Mutational analysis of a minibinder against a Rikenellaceae peptidase-family protein

The target is a peptidase S24/S26A/S26B/S26C domain-containing protein from Rikenellaceae, possibly a single domain of it, with the sequence: MKRTVPNRMLFAETRDQLLAGREVVVRVLGQSMLPFFRSGSRITLRPLREGDLRRGHVVLGETDNGHFVVHRILTVGDERVTLLGDGNTVGTETIPRERIYGIVDCGRLHLWLAERWMRLRPLRRYPLAILRRICRK

The starting binder, a 63-residue minibinder, has the sequence: QSDPEAFREYIQRHVAFAERLGQNRILLPLEMPGGPDPDDPDADADDRLVEFDPDEPPQPAPP

Predicted starting complex, target first:
Amino acid sequence: MKRTVPNRMLFAETRDQLLAGREVVVRVLGQSMLPFFRSGSRITLRPLREGDLRRGHVVLGETDNGHFVVHRILTVGDERVTLLGDGNTVGTETIPRERIYGIVDCGRLHLWLAERWMRLRPLRRYPLAILRRICRK
Amino acid sequence: QSDPEAFREYIQRHVAFAERLGQNRILLPLEMPGGPDPDDPDADADDRLVEFDPDEPPQPAPP
Repeated sequence: MKRTVPNRMLFAETRDQLLAGREVVVRVLGQSMLPFFRSGSRITLRPLREGDLRRGHVVLGETDNGHFVVHRILTVGDERVTLLGDGNTVGTETIPRERIYGIVDCGRLHLWLAERWMRLRPLRRYPLAILRRICRK
Repeated sequence: QSDPEAFREYIQRHVAFAERLGQNRILLPLEMPGGPDPDDPDADADDRLVEFDPDEPPQPAPP
């Protein structure tokens, strides 16, 4: 019989494994990382290493209010990092650098395409609206 | 039904399996919400539930 937990517990356990130096493979749920990660796509999270906090990298982070996100870095500041989901046009998250626990493994082509997608931020709402209708649940 | 203790045991079993194989990568066959979407009706669902099968055997992570 299946059981449930709040999603924050899955995130917290994932954080703990990343902080212990382990990689974690899960499936992403939802629309916030379209077009690159459809709901149900498998992702590999790995621990942060020196130099990983860069524009275009996708990270697992936790806001000051305790909300976890897996979103792409837009900007890296001295103490805080600003994230945005690939499937969003507004609603950035700005979180302390110490609350970024891991990074999604991506190749160089993915990062190149992601940079193009980030540059389209004001206009990408139109193709995203189409994709959300096609990729329903 | 929410069961945090069963979930911690589930995680522990998957970690222990990976350790027995000498692997540093853990497969959790679970769906992780990516985060709030301002255009999504579920944007504020902090307590959205994740389903797991407490009897599911662990499997090796993909390469």

The site includes two target strands, Arg3 to Pro6 and Glu23 to Leu29, which pair with binder strands. Beside them lie a target helix carrying Leu10, Phe11 and Gln17, and the region around its His67 and Val70. All structures and binding effects described here are computed, not measured. Each design is made from the current lead, initially the starting binder, and mutations always concern binder residues.

1. The first design puts proline in place of Phe52, a strand residue that rests against target Arg3, Thr4 and Val5 and pairs its backbone with Arg3. Predicted binding is far worse than that of the current lead, and the mutation is discarded. No reliable bound arrangement emerges. Proline lacks both the aromatic ring and a backbone NH, so it probably undermines packing and strand pairing together.

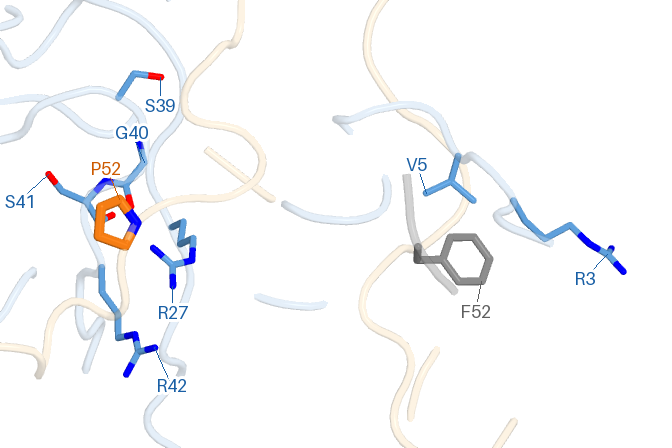
Proline in place of Phe52, laid onto the earlier design's pose near target Arg3 and Val5, with the old side chain gray, the new one orange and target residues blue. Only one of the repeated predictions is pictured each time, with dashes for its possible hydrogen bonds; only those that persist from model to model count as bonds in the text.

2. The next design has alanine in place of the same Phe52, which covers target Arg3 to Val5. As a result, much predicted affinity is lost, and phenylalanine stays. Ala52 makes no lasting contact, and binder Ser2 and Asp3 lose their hydrogen bonds to target Thr4. Since alanine can still pair as a strand, the large side chain itself appears to hold this region in position.

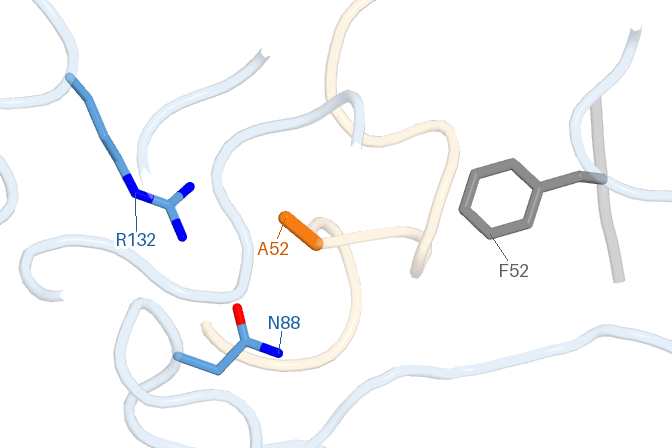
Alanine in place of Phe52, with the old binder laid onto the new pose and target Asn88 and Arg132 drawn.

3. Tyrosine is tried in place of Arg25, which lies along target Glu23 and Val25 and forms a salt bridge with the glutamate. The mutation is predicted to destabilize the complex and is not kept. Tyrosine still touches Glu23, but the salt bridge and the Val25 contact disappear. A rigid, neutral ring seems a poor substitute for a flexible, positive chain beside this acidic residue.

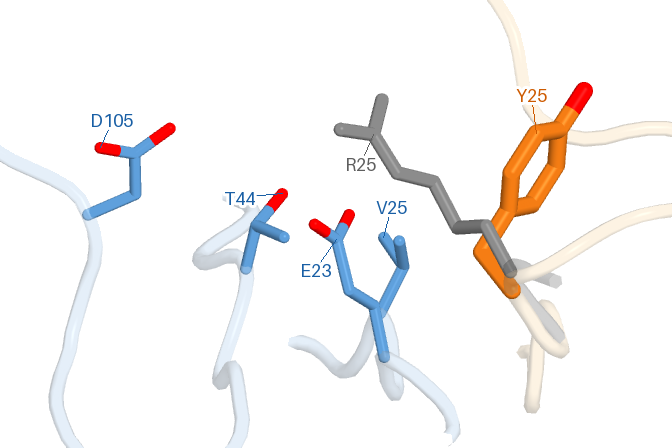
Tyrosine in place of Arg25, with target Glu23 and Val25.

4. Alanine is introduced in place of Pro33, a strand residue that leans on target Asn7. The modelled association is favored over that of the current lead, and this design succeeds it. The backbone of Ala33 now hydrogen-bonds to Asn7, and binder Met32 gains a contact with target Leu60. The likely benefit is the freed backbone NH, a donor that proline cannot offer.

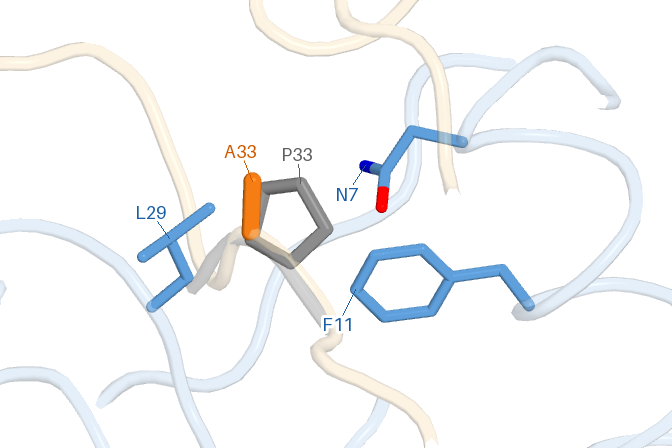
Alanine in place of Pro33, with target Asn7, Phe11 and Leu29.

5. This design carries asparagine in place of Ile26, which touches target Gln17 and Arg22 and pairs its backbone with the target's Glu23 and Val25. Predicted binding is worse than that of the current lead, so isoleucine remains. Asparagine preserves the pairing and hydrogen-bonds to Gln17, but gives up the packing. The new polar bond apparently does not repay the loss of a nonpolar, β-branched side chain well suited to a strand.

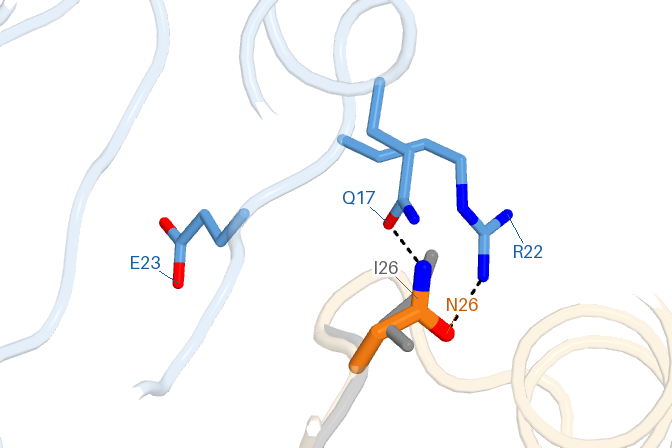
Asparagine in place of Ile26, with target Gln17, Arg22 and Glu23.

6. Two mutations come together: isoleucine in place of Leu27, which touches target Val25, and proline in place of Asp55, a loop residue with no persistent target contact. Computed affinity is lost, and neither is retained. Ile27 still meets Val25 and Pro55 stays off the target, while binder Ile26 shifts from target Arg22 to Val24. These small changes do not explain the loss, which cannot be assigned to either mutation.

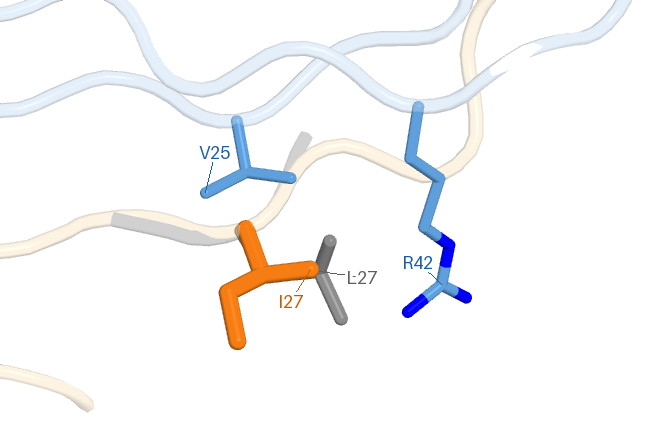
Isoleucine in place of Leu27, with target Val25 and Arg42.

7. Asparagine is placed at position 25, in place of the arginine that spans target Glu23 and Val25. The predicted effect is to destabilize the complex, and the current lead stands. Like tyrosine, asparagine touches Glu23 but forms no salt bridge and misses Val25. The shared pattern suggests that charge, reach or both matter here.

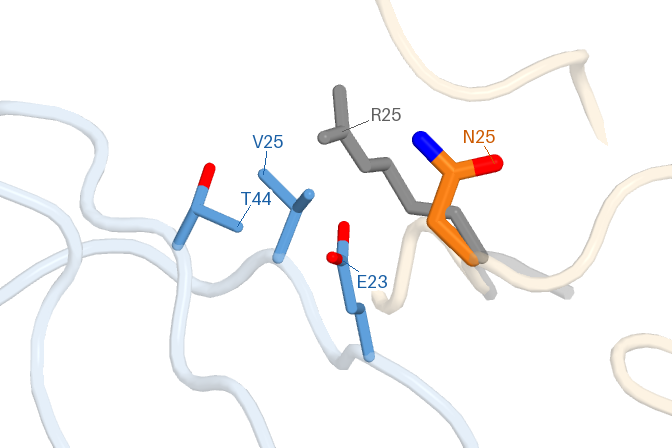
Asparagine in place of Arg25, with target Glu23, Val25 and Thr44.

8. The next mutation is leucine in place of Gly34, a loop residue whose backbone hydrogen-bonds with target Leu29 and Val70. The computed association is favored, and the design becomes the current lead. Leucine settles among target Val28, Met33, Ile43 and Val70, keeping the backbone bond to Val70 but not that to Leu29. Filling a hydrophobic pocket that glycine leaves vacant probably outweighs the lost bond.

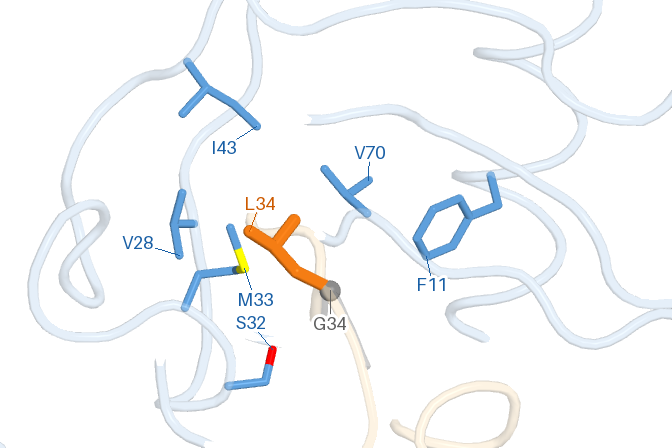
Leucine in place of Gly34, with target Val28, Met33, Ile43 and Val70.

9. Tyrosine is tested in place of Glu31, a strand residue touching target Leu29. Predicted binding is on par with that of the current lead, which keeps its glutamate. The ring contacts both Leu29 and target Arg27, yet the added contact brings no evident gain, perhaps because this face of the strand is fairly exposed.

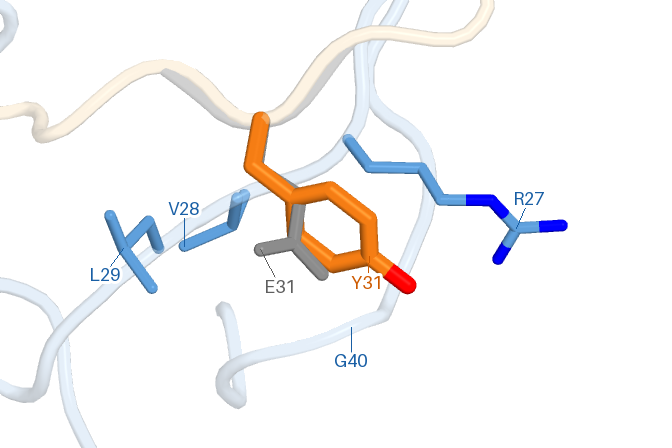
Tyrosine in place of Glu31, with target Arg27 and Leu29.

10. This design has asparagine in place of both Asp3 and Asp46. Asp3, in the binder's helix, forms a salt bridge with target Arg3 and a backbone bond with target Thr4. Asp46, in a loop, touches target Arg8 and hydrogen-bonds with the target's Asn7, Arg8, His67 and Phe68. Predicted affinity is gained, and both mutations pass into the current lead.

Asn3 trades the salt bridge for a hydrogen bond to Arg3 and lies against Thr4. Asn46 adds packing with target Phe11 and Phe68, while binder Asp44 takes over the hydrogen bond to His67. A neutral amide may be easier to bury beside aromatic rings than a carboxylate, but neither mutation is tested alone, so the credit belongs to the pair.

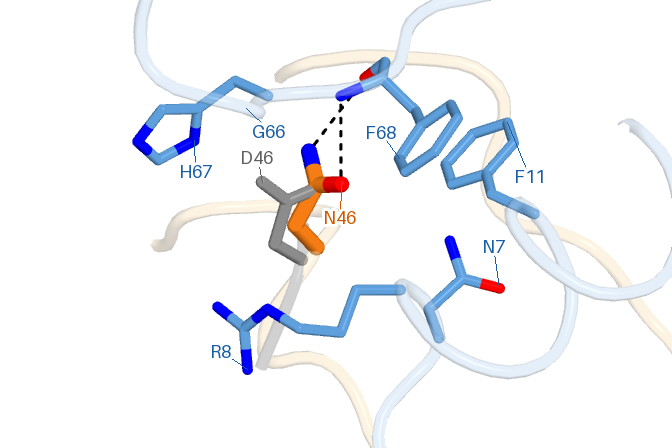
Asparagine in place of Asp46, with target Asn7, Arg8, Phe11, His67 and Phe68.

11. Phenylalanine is put in place of Leu30, which sits against target Leu10 and pairs its backbone with target Arg27. The mutation is expected to destabilize the complex and is dropped. Both interactions persist, although binder Val15 loses touch with target Gln17. The contacts give no clear explanation; the larger ring may fit less well beside the target helix.

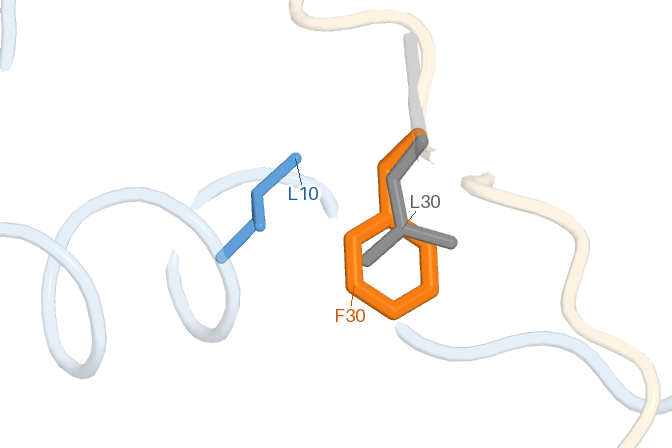
Phenylalanine in place of Leu30, with target Leu10.

12. Asparagine is tried in place of Arg48, a loop residue that touches target Leu29 and shares a backbone bond with target Asn7. The predicted association is on par with that of the current lead, which is unchanged. The backbone bond survives and the Leu29 contact does not, suggesting that this position contributes mainly through its main chain.

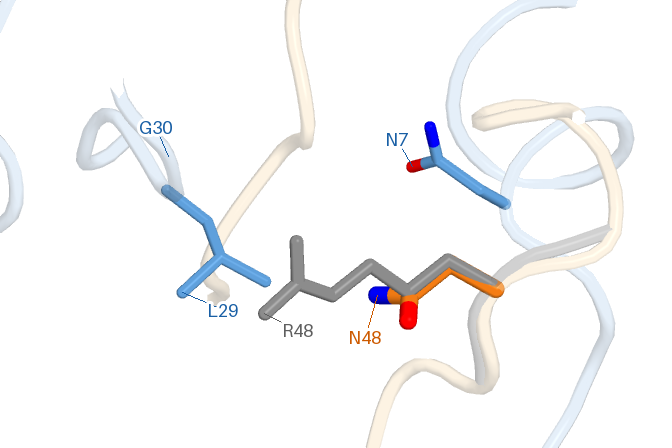
Asparagine in place of Arg48, with target Asn7 and Leu29.

13. Lysine in place of Arg25, the salt-bridge partner of target Glu23, is combined with asparagine in place of Leu49, which touches target Thr4. Modelled binding matches that of the current lead, and neither mutation is adopted. Asn49 still meets Thr4. Lysine shows no salt bridge here but, unlike tyrosine and asparagine, reaches both Glu23 and target Val25. A long, positive side chain may therefore suffice without a fixed ion pair.

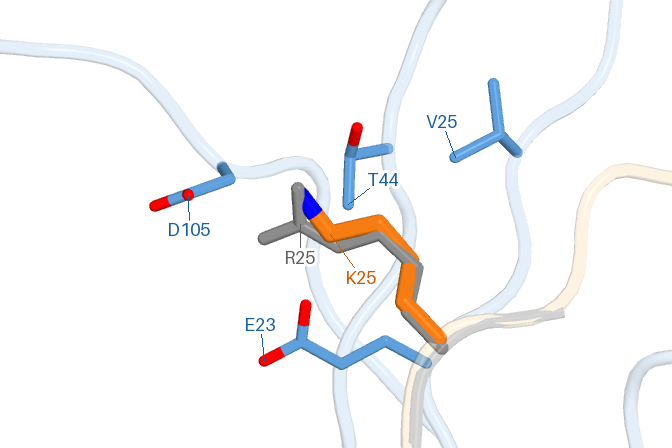
Lysine in place of Arg25, with target Glu23 and Val25.

14. Isoleucine is introduced in place of Leu34, which occupies the pocket of target Val28, Met33, Ile43 and Val70. Predicted affinity is neither gained nor lost, and leucine stays. Isoleucine misses Ile43 but contacts the rest of the pocket, and its backbone bonds to target Leu29 and Ser32 instead of Val70. The pocket seems to accept either aliphatic shape.

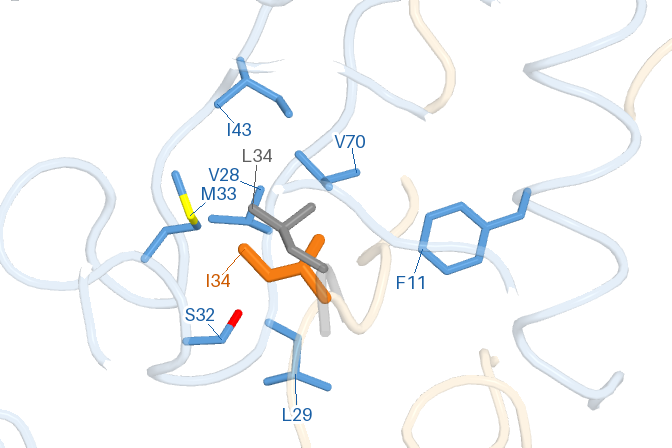
Isoleucine in place of Leu34, with target Val28, Leu29, Ser32, Met33, Ile43 and Val70.

15. This design has leucine in place of Met32, which nestles against target Leu10, Phe11, Thr14 and Val26 and pairs with the backbone of target Arg27 and Leu29. The mutation leaves the computed stability of the complex essentially unchanged and is not carried forward. Of these contacts, leucine loses only Thr14, so covering the more hydrophobic residues is probably what counts.

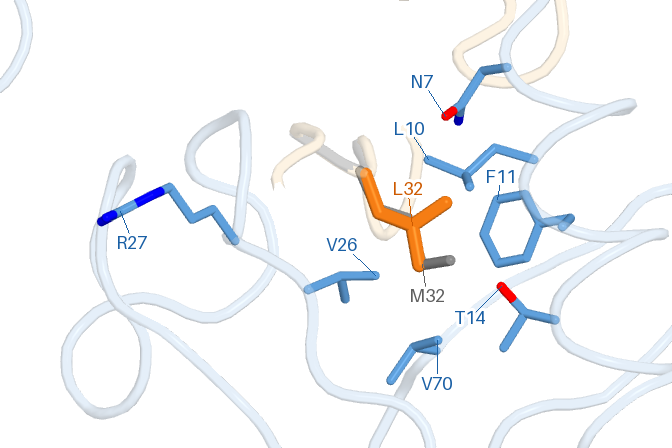
Leucine in place of Met32, with target Leu10, Phe11, Thr14 and Val26.

16. Valine is tested in place of Leu49, the strand residue beside target Thr4. The expected association is on par with that of the current lead, which retains leucine. Valine makes the same contact, as asparagine does, suggesting that this position is undemanding about size and polarity.

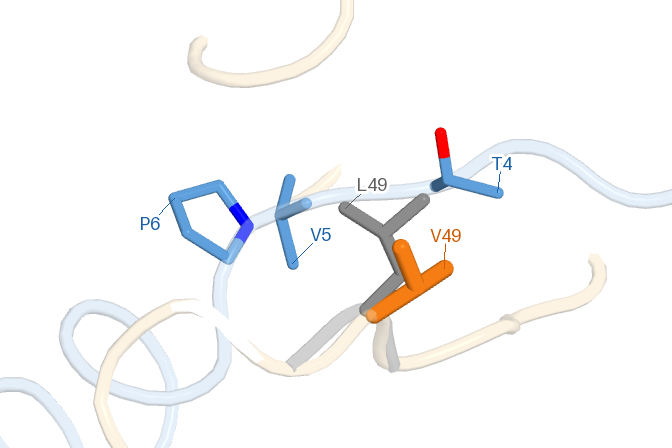
Valine in place of Leu49, with target Thr4, Val5 and Pro6.

17. Lysine in place of Arg25, which lies along target Glu23 and Val25, is paired with valine in place of Ile26, which touches target Arg22. Predicted binding is about equal to that of the current lead, and the pair is not adopted. Lysine keeps both contacts and this time forms the salt bridge with Glu23. Valine preserves the strand pairing and touches target Arg22 and Val24. Each conserves the original chemistry, which likely explains the tolerance.

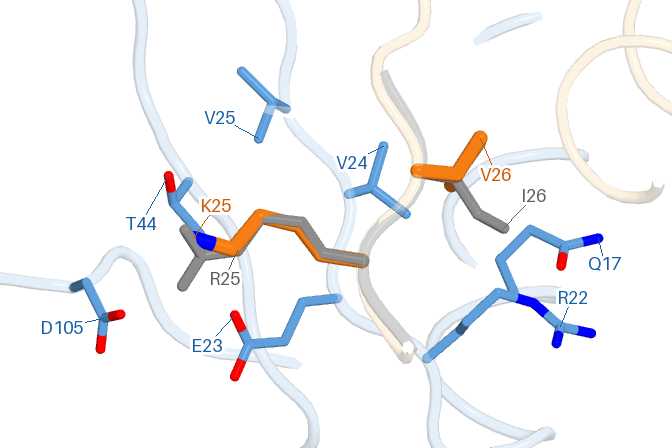
Lysine in place of Arg25 and valine in place of Ile26, with target Arg22, Glu23, Val24 and Val25.

The best design overall is design 10, with asparagine in place of Asp3 and Asp46, alanine in place of Pro33 and leucine in place of Gly34. It is predicted to bind far better than the starting binder, through a confidently modelled interface. Its sequence is: QSNPEAFREYIQRHVAFAERLGQNRILLPLEMALGPDPDDPDADANDRLVEFDPDEPPQPAPP

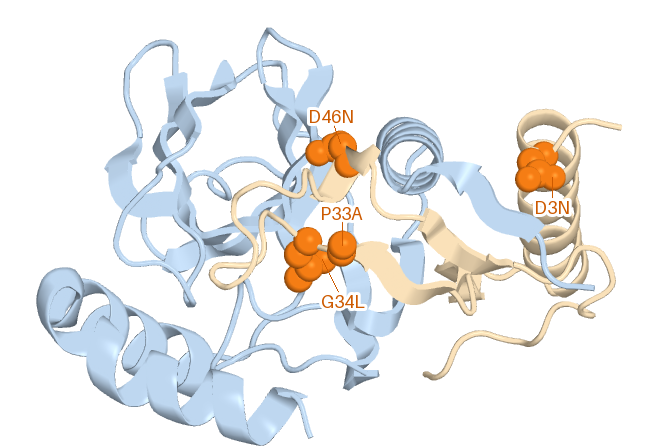
The whole final complex, with the target pale blue, the binder pale orange and the side chains that differ from the start as orange spheres.

The predictions favor a binder that pairs with both target strands and supports that pairing with well-fitted side chains. Along target Arg3 to Val5, they favor phenylalanine at binder position 52. Along the other strand, they favor a long, positive residue at binder position 25, facing target Glu23, and a nonpolar, β-branched residue at 26. Against the target helix, leucine suits binder position 30, methionine or leucine suits 32, and alanine at 33 leaves a backbone NH free for target Asn7. The pocket of target Val28, Met33, Ile43 and Val70 is best served by leucine or isoleucine at 34. Asparagines at binder positions 3 and 46 are favored as a pair, while 31, 48 and 49 tolerate the changes tried.

The predictions disfavor proline or alanine at binder position 52 most strongly. They also argue against tyrosine or asparagine at 25, asparagine at 26, phenylalanine at 30, proline at 33, glycine at 34, and the combination of isoleucine at 27 with proline at 55.